The starting design is a 65-residue minibinder that lays two helices against a largely helical patch of its target, a CARD domain-containing protein from Percomorphaceae.

Target sequence: MEPEHRAVLRKFRVHLSDQLLVSDSIVPFLFQEGVLTEAQVEQVEGQLTNRQKNLKLLDILPNRGPRAFGAFLEALQDFSWIRDQLLLELQNTASAGTPGENTPGTGSTGENIPAEHTGTRSPGEN

Starting design: SLSFNEQMTIFFDILYRLTFRAMLEYKRRARAKGADGAEDAARARRAKAEFSFYASKHKYYRRLA

Modelled complex:
């Protein structure tokens, strides 16, 4: 899982643990997509409370590869306000993570290339 | 008014969730019964096969909707 996705899940951990019902649609969808193994499904469903199920899922997801965050967002179809909160935070984090990098101006650089960079590092994977 | 694809998405959404829960319940019963759990284990395998079918149909129609 990308570092920025891990950071969003970490920031929203308490909110997600209080608000989700992962047993209804989220866990079966993640199993169908191959994000959760059958053993991991049993680990989540074996928790005594809904909050504990939510927390167990949130502990597993970061370790399930690069597609896990996107699949989790897709699984939130019944929790669209939560999905939208996560997307907004991810968007804000991506914007904050790309400082512009210009060489201040002598004409000796290739001014044939527009300098409205964008020409910046990718938004941080962290 | 829902489109056909939206109706199918809802239909298969209900079915794959129900068959998923049935699979987990039969597995739990089979495990609790040990050697006597063979019928529940067979029911869990059938429920898993049904889940896989309904989940693929749900995915198909959701993408079209």
């Amino acid at each position: 899982m990308e570092p920025e996705h891990r950071a969003v899940l970490r920031k929203f951990r308490v909110h997600l643990s209080d608000q989700l019902l992962v047993s209804d649609s989220i866990v079966p969808f993640l199993f169908q997509e191959g994000v959760l193994t059958e053993a991991q499904v049993e680990q989540v469903e074996g928790q005594l409370t809904n909050r504990q199920k939510n927390l167990k899922l949130l502990d597993i997801l970061p370790n399930r590869g690069p597609r896990a965050f996107g699949a989790f967002l897709e699984a939130l179809q019944d929790f669209s306000w939560i999905r939208d909160q996560l997307l907004l935070e991810l968007q804000n984090t991506a914007s904050a993570g790309t400082p512009g990098e210009n060489t201040p101006g002598t004409g000796s650089t290739g001014e044939n290339i527009p300098a409205e960079h964008t020409g910046t590092r990718s938004p941080g994977e962290n | 008014s829902l489109s056909f694809n939206e109706q199918m998405t809802i239909f298969f959404d209900i079915l794959y969730r129900l068959t998923f829960r049935a699979m987990l319940e039969y597995k739990r019963r089979a495990r609790a019964k040990g050697a006597d759990g063979a019928e529940d284990a067979a029911r869990a395998r059938r429920a898993k096969a049904e889940f896989s079918f309904y989940a693929s149909k749900h995915k198909y129609y959701r993408r079209l909707a």

On the binder's first helix, Tyr16, Phe20, Met23 and Leu24 cover a nonpolar surface formed by target Val27, Pro28, Phe31 and Val41. From the second helix, Phe51 joins this cluster and Ala55 meets target Gln32. Around the edges, binder lysines and arginines pair with acidic target residues. All structures and binding changes here come from computational prediction rather than laboratory measurement.

Each candidate makes substitutions in the working design, the best binder so far.

## Candidate 1

Problem: What follows from changing tyrosine 16 to arginine and arginine 17 to glutamine? Tyr16 rests on target Pro28, while Arg17 lies against target Asp24 and Ser25 and forms salt bridges with Asp24 and Asp78.

Solution: Predicted binding is about the same, and the working design stands. Both new residues only graze the target, suggesting that Arg17's salt bridges are dispensable.

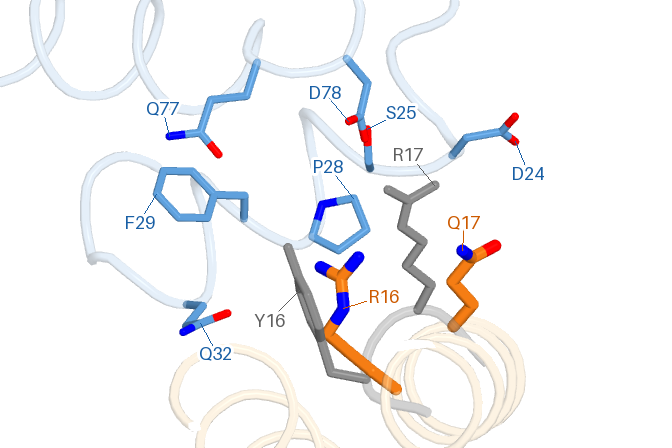
Tyrosine 16 to arginine and arginine 17 to glutamine, with old side chains gray, new ones orange, and target residues including Asp24, Pro28 and Asp78 blue. In every panel, a dashed line is a polar contact in that particular model; a bond that most other predictions lack is treated as absent in the text.

## Candidate 2

Problem: Binder Phe20 nestles among target Val27, Pro28, Phe31 and Val41, and Arg21 hydrogen-bonds to the target's Ser23 backbone. What if phenylalanine 20 goes to glutamine and arginine 21 to methionine?

Solution: Predicted binding is much weaker, with no reliable placement of the binder. Losing the central ring is a likely cause, although methionine also cannot donate arginine's hydrogen bond.

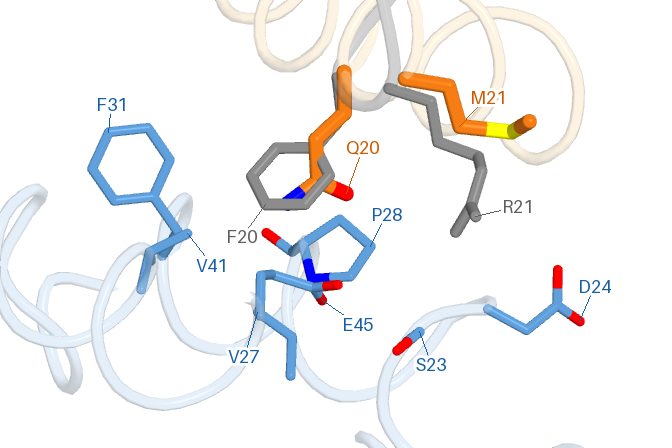
Phenylalanine 20 to glutamine and arginine 21 to methionine, overlaid on the earlier pose near target Ser23, Pro28 and Phe31.

## Candidate 3

Problem: Binder Ser52, on the second helix, has no consistent target contact. How does serine 52 to phenylalanine fare?

Solution: It comes out ahead in the prediction and becomes the working design. Phe52 settles against target Phe31 and Gln32, probably extending the nonpolar cluster over surface that serine cannot reach.

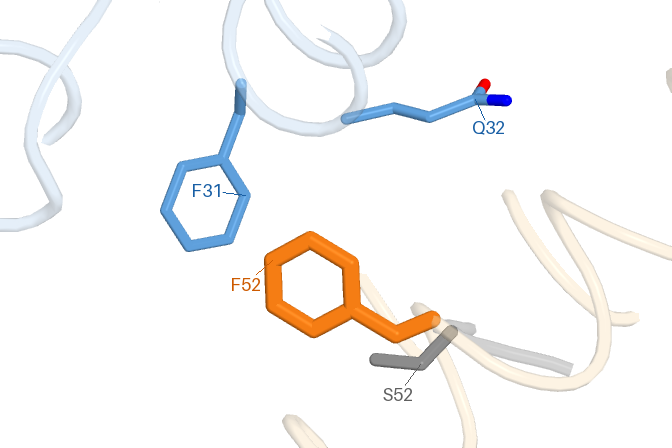
Serine 52 to phenylalanine beside target Phe31 and Gln32.

## Candidate 4

Problem: Binder Phe20 occupies the nonpolar patch, and Arg31 pairs with target Glu42. What comes of phenylalanine 20 to tyrosine plus arginine 31 to lysine?

Solution: This candidate falls far behind in the prediction. The binder shifts, with Tyr20 leaving target Phe31 and Val41 and hydrogen-bonding to Glu45, while binder Lys31 lacks the salt bridge. Either substitution could be responsible.

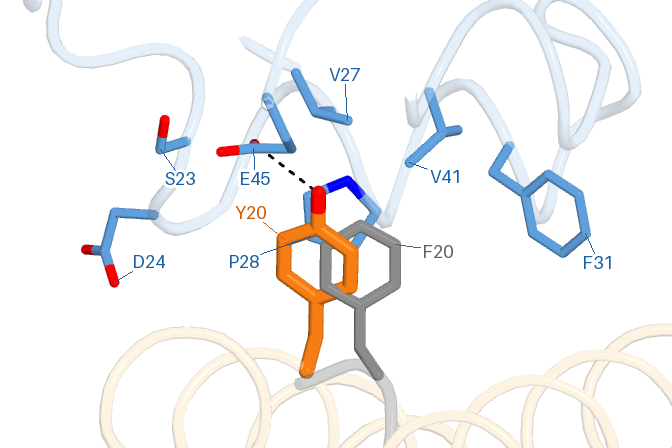
Phenylalanine 20 to tyrosine among target Val27, Pro28, Phe31 and Glu45.

## Candidate 5

Problem: What does phenylalanine 51 to isoleucine do, where the binder's ring touches target Pro28, Phe31 and Gln32?

Solution: Predicted binding becomes far weaker, and the binder's position is uncertain. Isoleucine is also hydrophobic, but its short, branched shape presumably cannot span the same surface.

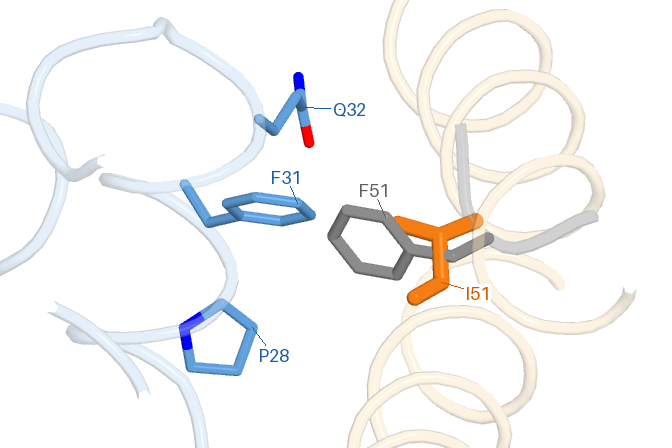
Phenylalanine 51 to isoleucine near target Pro28, Phe31 and Gln32.

## Candidate 6

Problem: Binder Phe20 contacts target Val27, Pro28, Phe31 and Val41. What does phenylalanine 20 to tyrosine do alone?

Solution: By itself it makes predicted binding much weaker. Tyr20 again hydrogen-bonds to target Glu45 in a shifted pose, and binder Met23 loses target Phe31. The hydroxyl probably fits poorly in the nonpolar site, and this substitution is enough to account for Candidate 4.

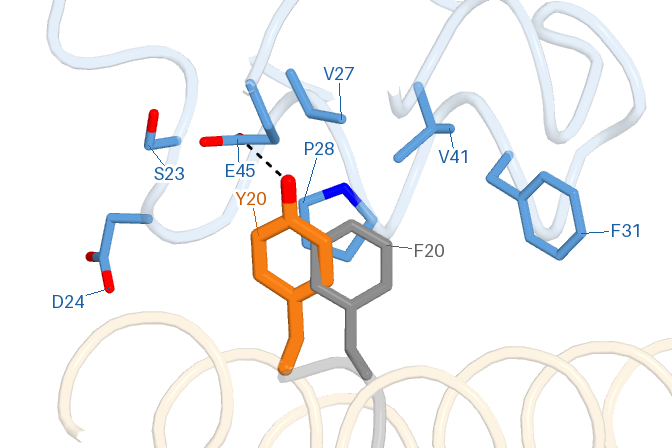
Phenylalanine 20 to tyrosine with target Phe31, Val41 and Glu45.

## Candidate 7

Problem: Binder Ala55 sits against target Gln32. What is the effect of alanine 55 to asparagine?

Solution: Predicted binding is weaker. Asn55 still touches target Gln32, so the contacts do not explain the loss, though a larger polar group may be harder to accommodate.

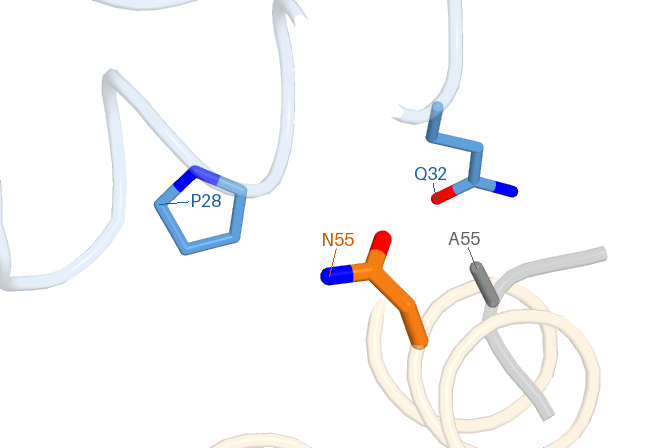
Alanine 55 to asparagine beside target Pro28 and Gln32.

## Candidate 8

Problem: How does phenylalanine 20 to tryptophan fare, replacing the binder ring that reaches from target Val27 and Pro28 to Phe31 and Val41?

Solution: It comes out behind in the prediction, though by less than tyrosine. The binder shifts, and Trp20 loses target Phe31, keeps Val41, touches Glu45 and hydrogen-bonds to the Ser23 backbone. The larger ring seems too bulky for the original arrangement.

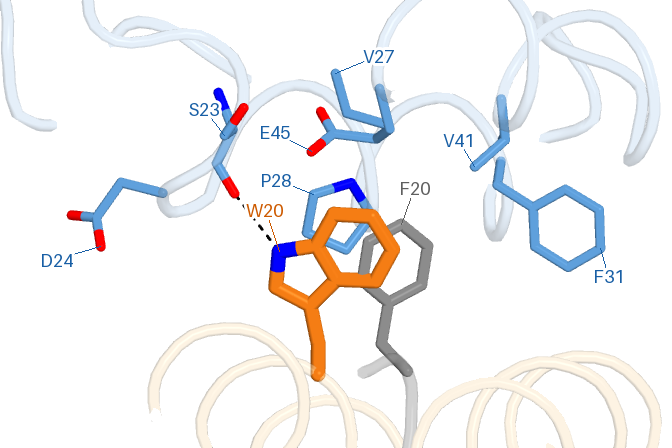
Phenylalanine 20 to tryptophan among target Ser23, Phe31, Val41 and Glu45.

## Candidate 9

Problem: Binder Phe52 covers target Phe31 and Gln32. What happens with phenylalanine 52 to leucine?

Solution: Predicted binding is much weaker. Leu52 makes no lasting contact, and a new salt bridge from binder Arg62 to target Glu74 does not compensate. Hydrophobicity without the ring's reach appears insufficient.

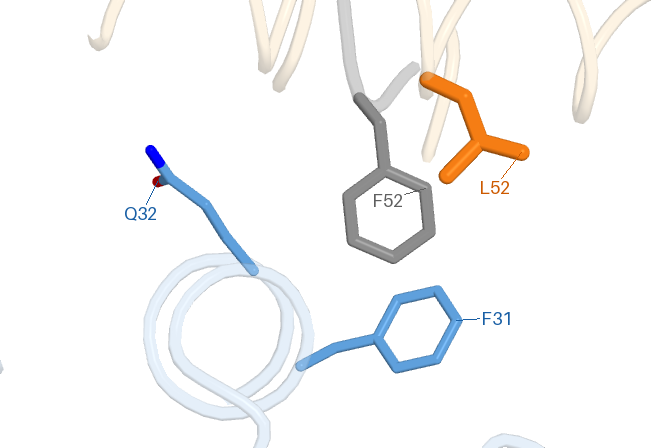
Phenylalanine 52 to leucine near target Phe31 and Gln32.

## Candidate 10

Problem: Binder Met23 touches target Phe31, while binder Lys33 has no regular partner. What results from methionine 23 to tyrosine with lysine 33 to asparagine?

Solution: The pair comes out behind in the prediction. Tyr23 merely brushes target Glu45, and binder Lys27 no longer lies against target Glu38. Losing methionine's contact is the likelier cause, though neither substitution is isolated.

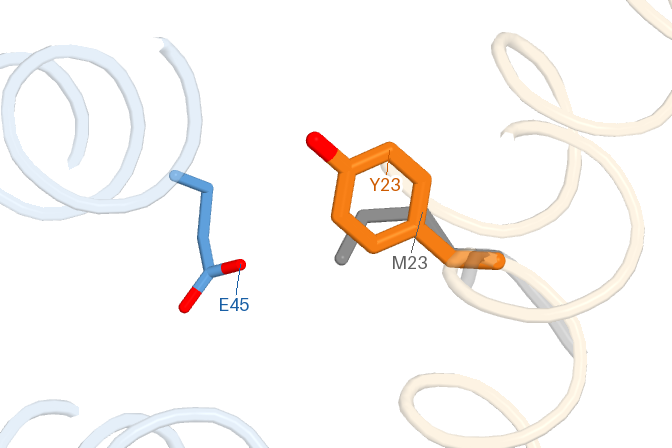
Methionine 23 to tyrosine near target Glu45, with the old binder overlaid on the new pose.

## Candidate 11

Problem: What about methionine 23 to glutamate with lysine 48 to leucine? Met23 meets target Phe31, and Lys48 forms a salt bridge with target Glu38.

Solution: Predicted binding is far weaker, and no dependable pose emerges. Both substitutions make the binder less positive opposite an acidic surface, and one puts a charge beside a nonpolar ring, so both plausibly contribute.

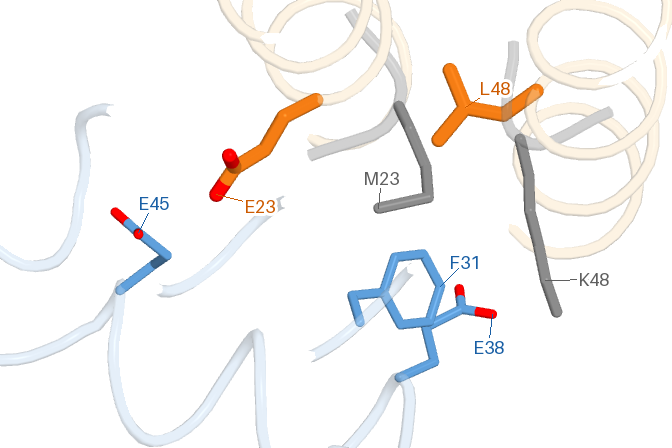
Methionine 23 to glutamate and lysine 48 to leucine, overlaid on the earlier pose near target Phe31 and Glu38.

## Candidate 12

Problem: Binder Phe20 lies in the patch around target Pro28 and Phe31. What does phenylalanine 20 to histidine bring?

Solution: It lands far behind in the prediction, without a well-defined pose. Histidine's ring is probably too small and polar for this site.

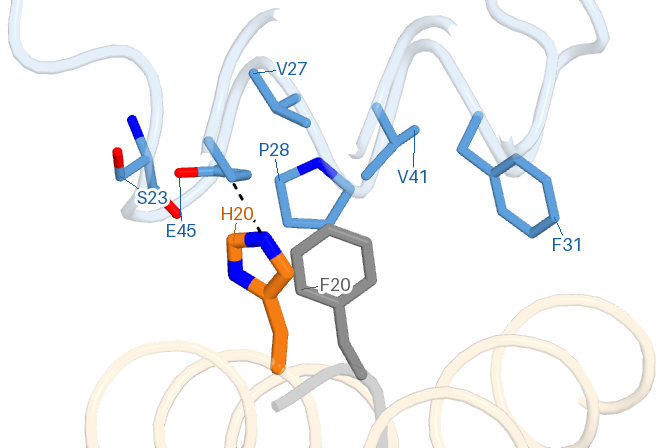
Phenylalanine 20 to histidine among target Val27, Pro28, Phe31 and Val41.

## Candidate 13

Problem: How does phenylalanine 52 to isoleucine compare, given the binder ring's contacts with target Phe31 and Gln32?

Solution: Predicted binding is weaker. Like leucine, Ile52 loses these contacts while binder Arg62 pairs with target Glu74. Limited reach again seems likely, but the contacts leave isoleucine's milder loss unexplained.

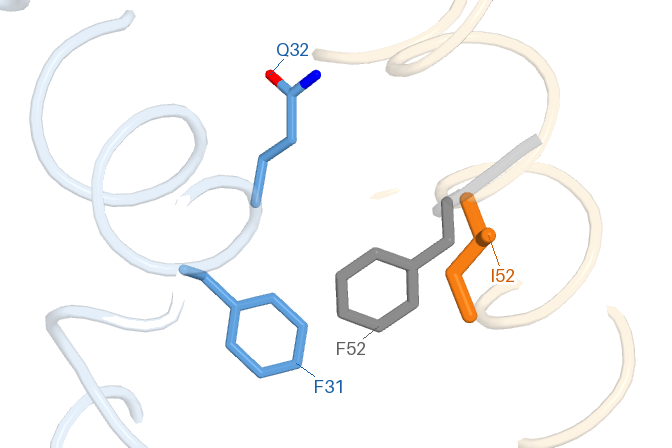
Phenylalanine 52 to isoleucine near target Phe31 and Gln32.

## Candidate 14

Problem: In the working design, Arg17 only grazes target Asp24, whereas Lys27 forms salt bridges with target Glu38 and Glu42. What follows from arginine 17 to histidine and lysine 27 to phenylalanine?

Solution: Much weaker binding is predicted, and the binder cannot be placed reliably. Replacing a positive charge between two glutamates with a nonpolar ring is the main suspect, although His17 may contribute.

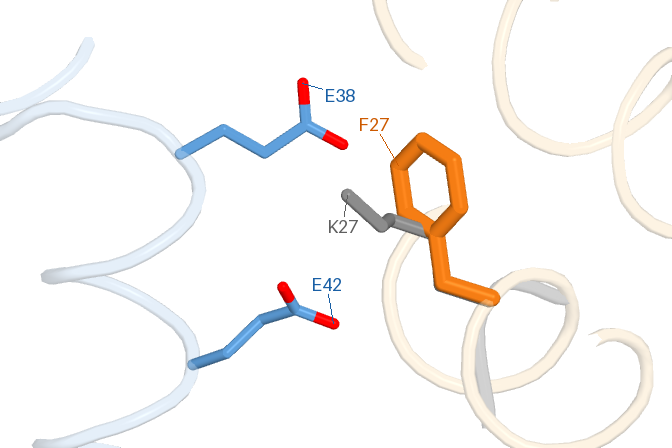
Lysine 27 to phenylalanine, overlaid on the earlier pose beside target Glu38 and Glu42.

## Candidate 15

Problem: Binder Arg17 skims target Asp24, and binder Lys57 has no persistent contact. What comes of arginine 17 to leucine with lysine 57 to arginine?

Solution: Predicted binding is stronger, and both substitutions enter the working design. Leu17 rests on target Pro28, while Arg57 remains unengaged. The added nonpolar contact is a plausible reason, but neither substitution is tested alone.

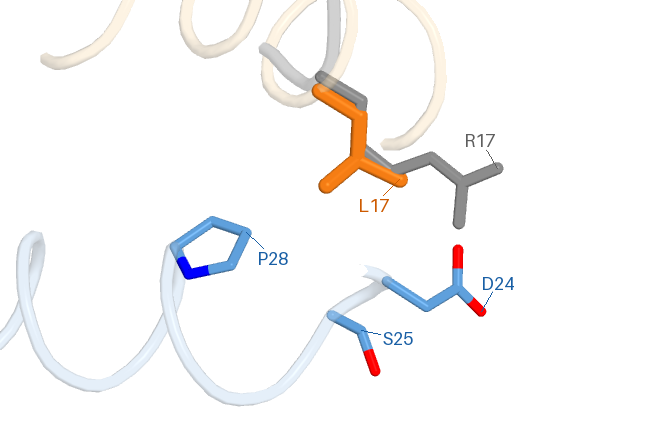
Arginine 17 to leucine beside target Asp24, Ser25 and Pro28.

## Candidate 16

Problem: Binder Ala35 lies in a loop, off the interface. What does alanine 35 to aspartate do?

Solution: The prediction is essentially level, so the working design keeps alanine. Asp35 also finds no partner, presumably being too distant to matter.

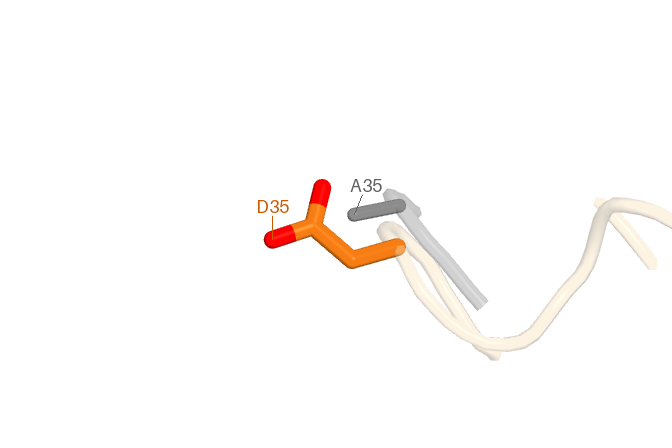
Alanine 35 to aspartate, with no target residue close enough to draw.

## Candidate 17

Problem: What happens with isoleucine 14 to glycine and phenylalanine 52 to histidine? Ile14 has no stable target contact, while Phe52 meets target Phe31 and Gln32.

Solution: This candidate comes out behind in the prediction. His52 keeps target Phe31 and hydrogen-bonds to Gln32. Its ring may bury less nonpolar surface, or glycine may destabilize the first helix.

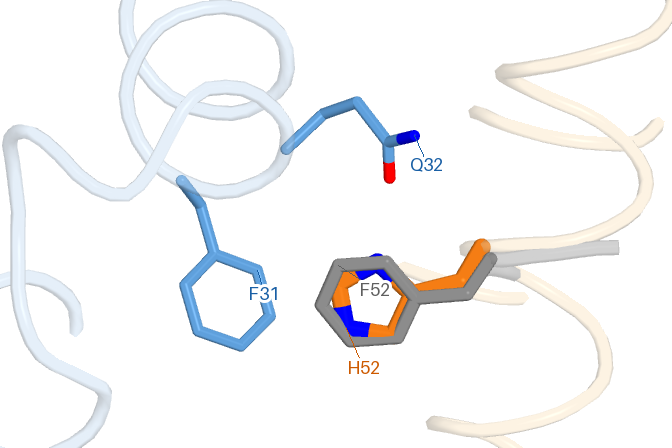
Phenylalanine 52 to histidine beside target Phe31 and Gln32.

## Candidate 18

Problem: Binder Met23 touches target Phe31, and Leu24 lies against target Val41 and Glu45. How do methionine 23 to arginine and leucine 24 to isoleucine fare?

Solution: Predicted binding is far weaker, with no trustworthy pose. Arginine may disrupt the nonpolar cluster, and isoleucine's branching near the backbone may suit the helix less well. Their effects cannot be separated.

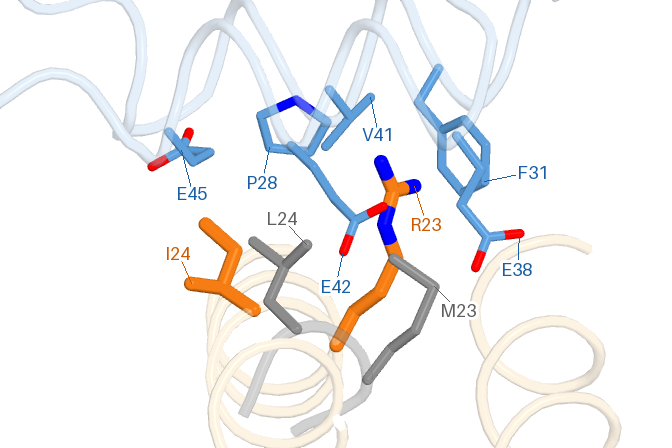
Methionine 23 to arginine and leucine 24 to isoleucine, overlaid on the earlier pose near target Phe31, Val41 and Glu45.

## What the target wants

The best design carries serine 52 to phenylalanine, arginine 17 to leucine and lysine 57 to arginine. Its predicted binding is much stronger than the starting design's, and its interface is modelled with confidence.

Final design: SLSFNEQMTIFFDILYLLTFRAMLEYKRRARAKGADGAEDAARARRAKAEFFFYASRHKYYRRLA

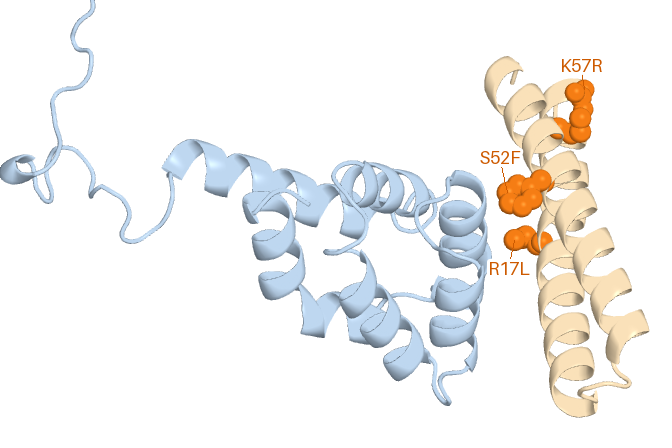
The final complex, with the target pale blue, the binder pale orange and side chains that differ from the start as orange spheres.

The predictions favor phenylalanines at binder positions 20, 51 and 52, gathered around target Pro28, Phe31 and Gln32. Shape appears to matter as well as hydrophobicity, since other rings at 20 and the branched aliphatic residues tried at 51 and 52 all fall behind. Binder Leu17, Met23, Leu24 and a small Ala55 complete the favored surface, although the evidence for the first three comes from paired substitutions.

At the rim, the favored design keeps positive Lys27, Arg31 and Lys48 facing target Glu38 and Glu42, and Arg21 beside target Ser23 and Glu45, though none is tested alone. The predictions argue against removing those charges, introducing polar groups into the nonpolar center, or trading contact with target Phe31 for a new hydrogen bond.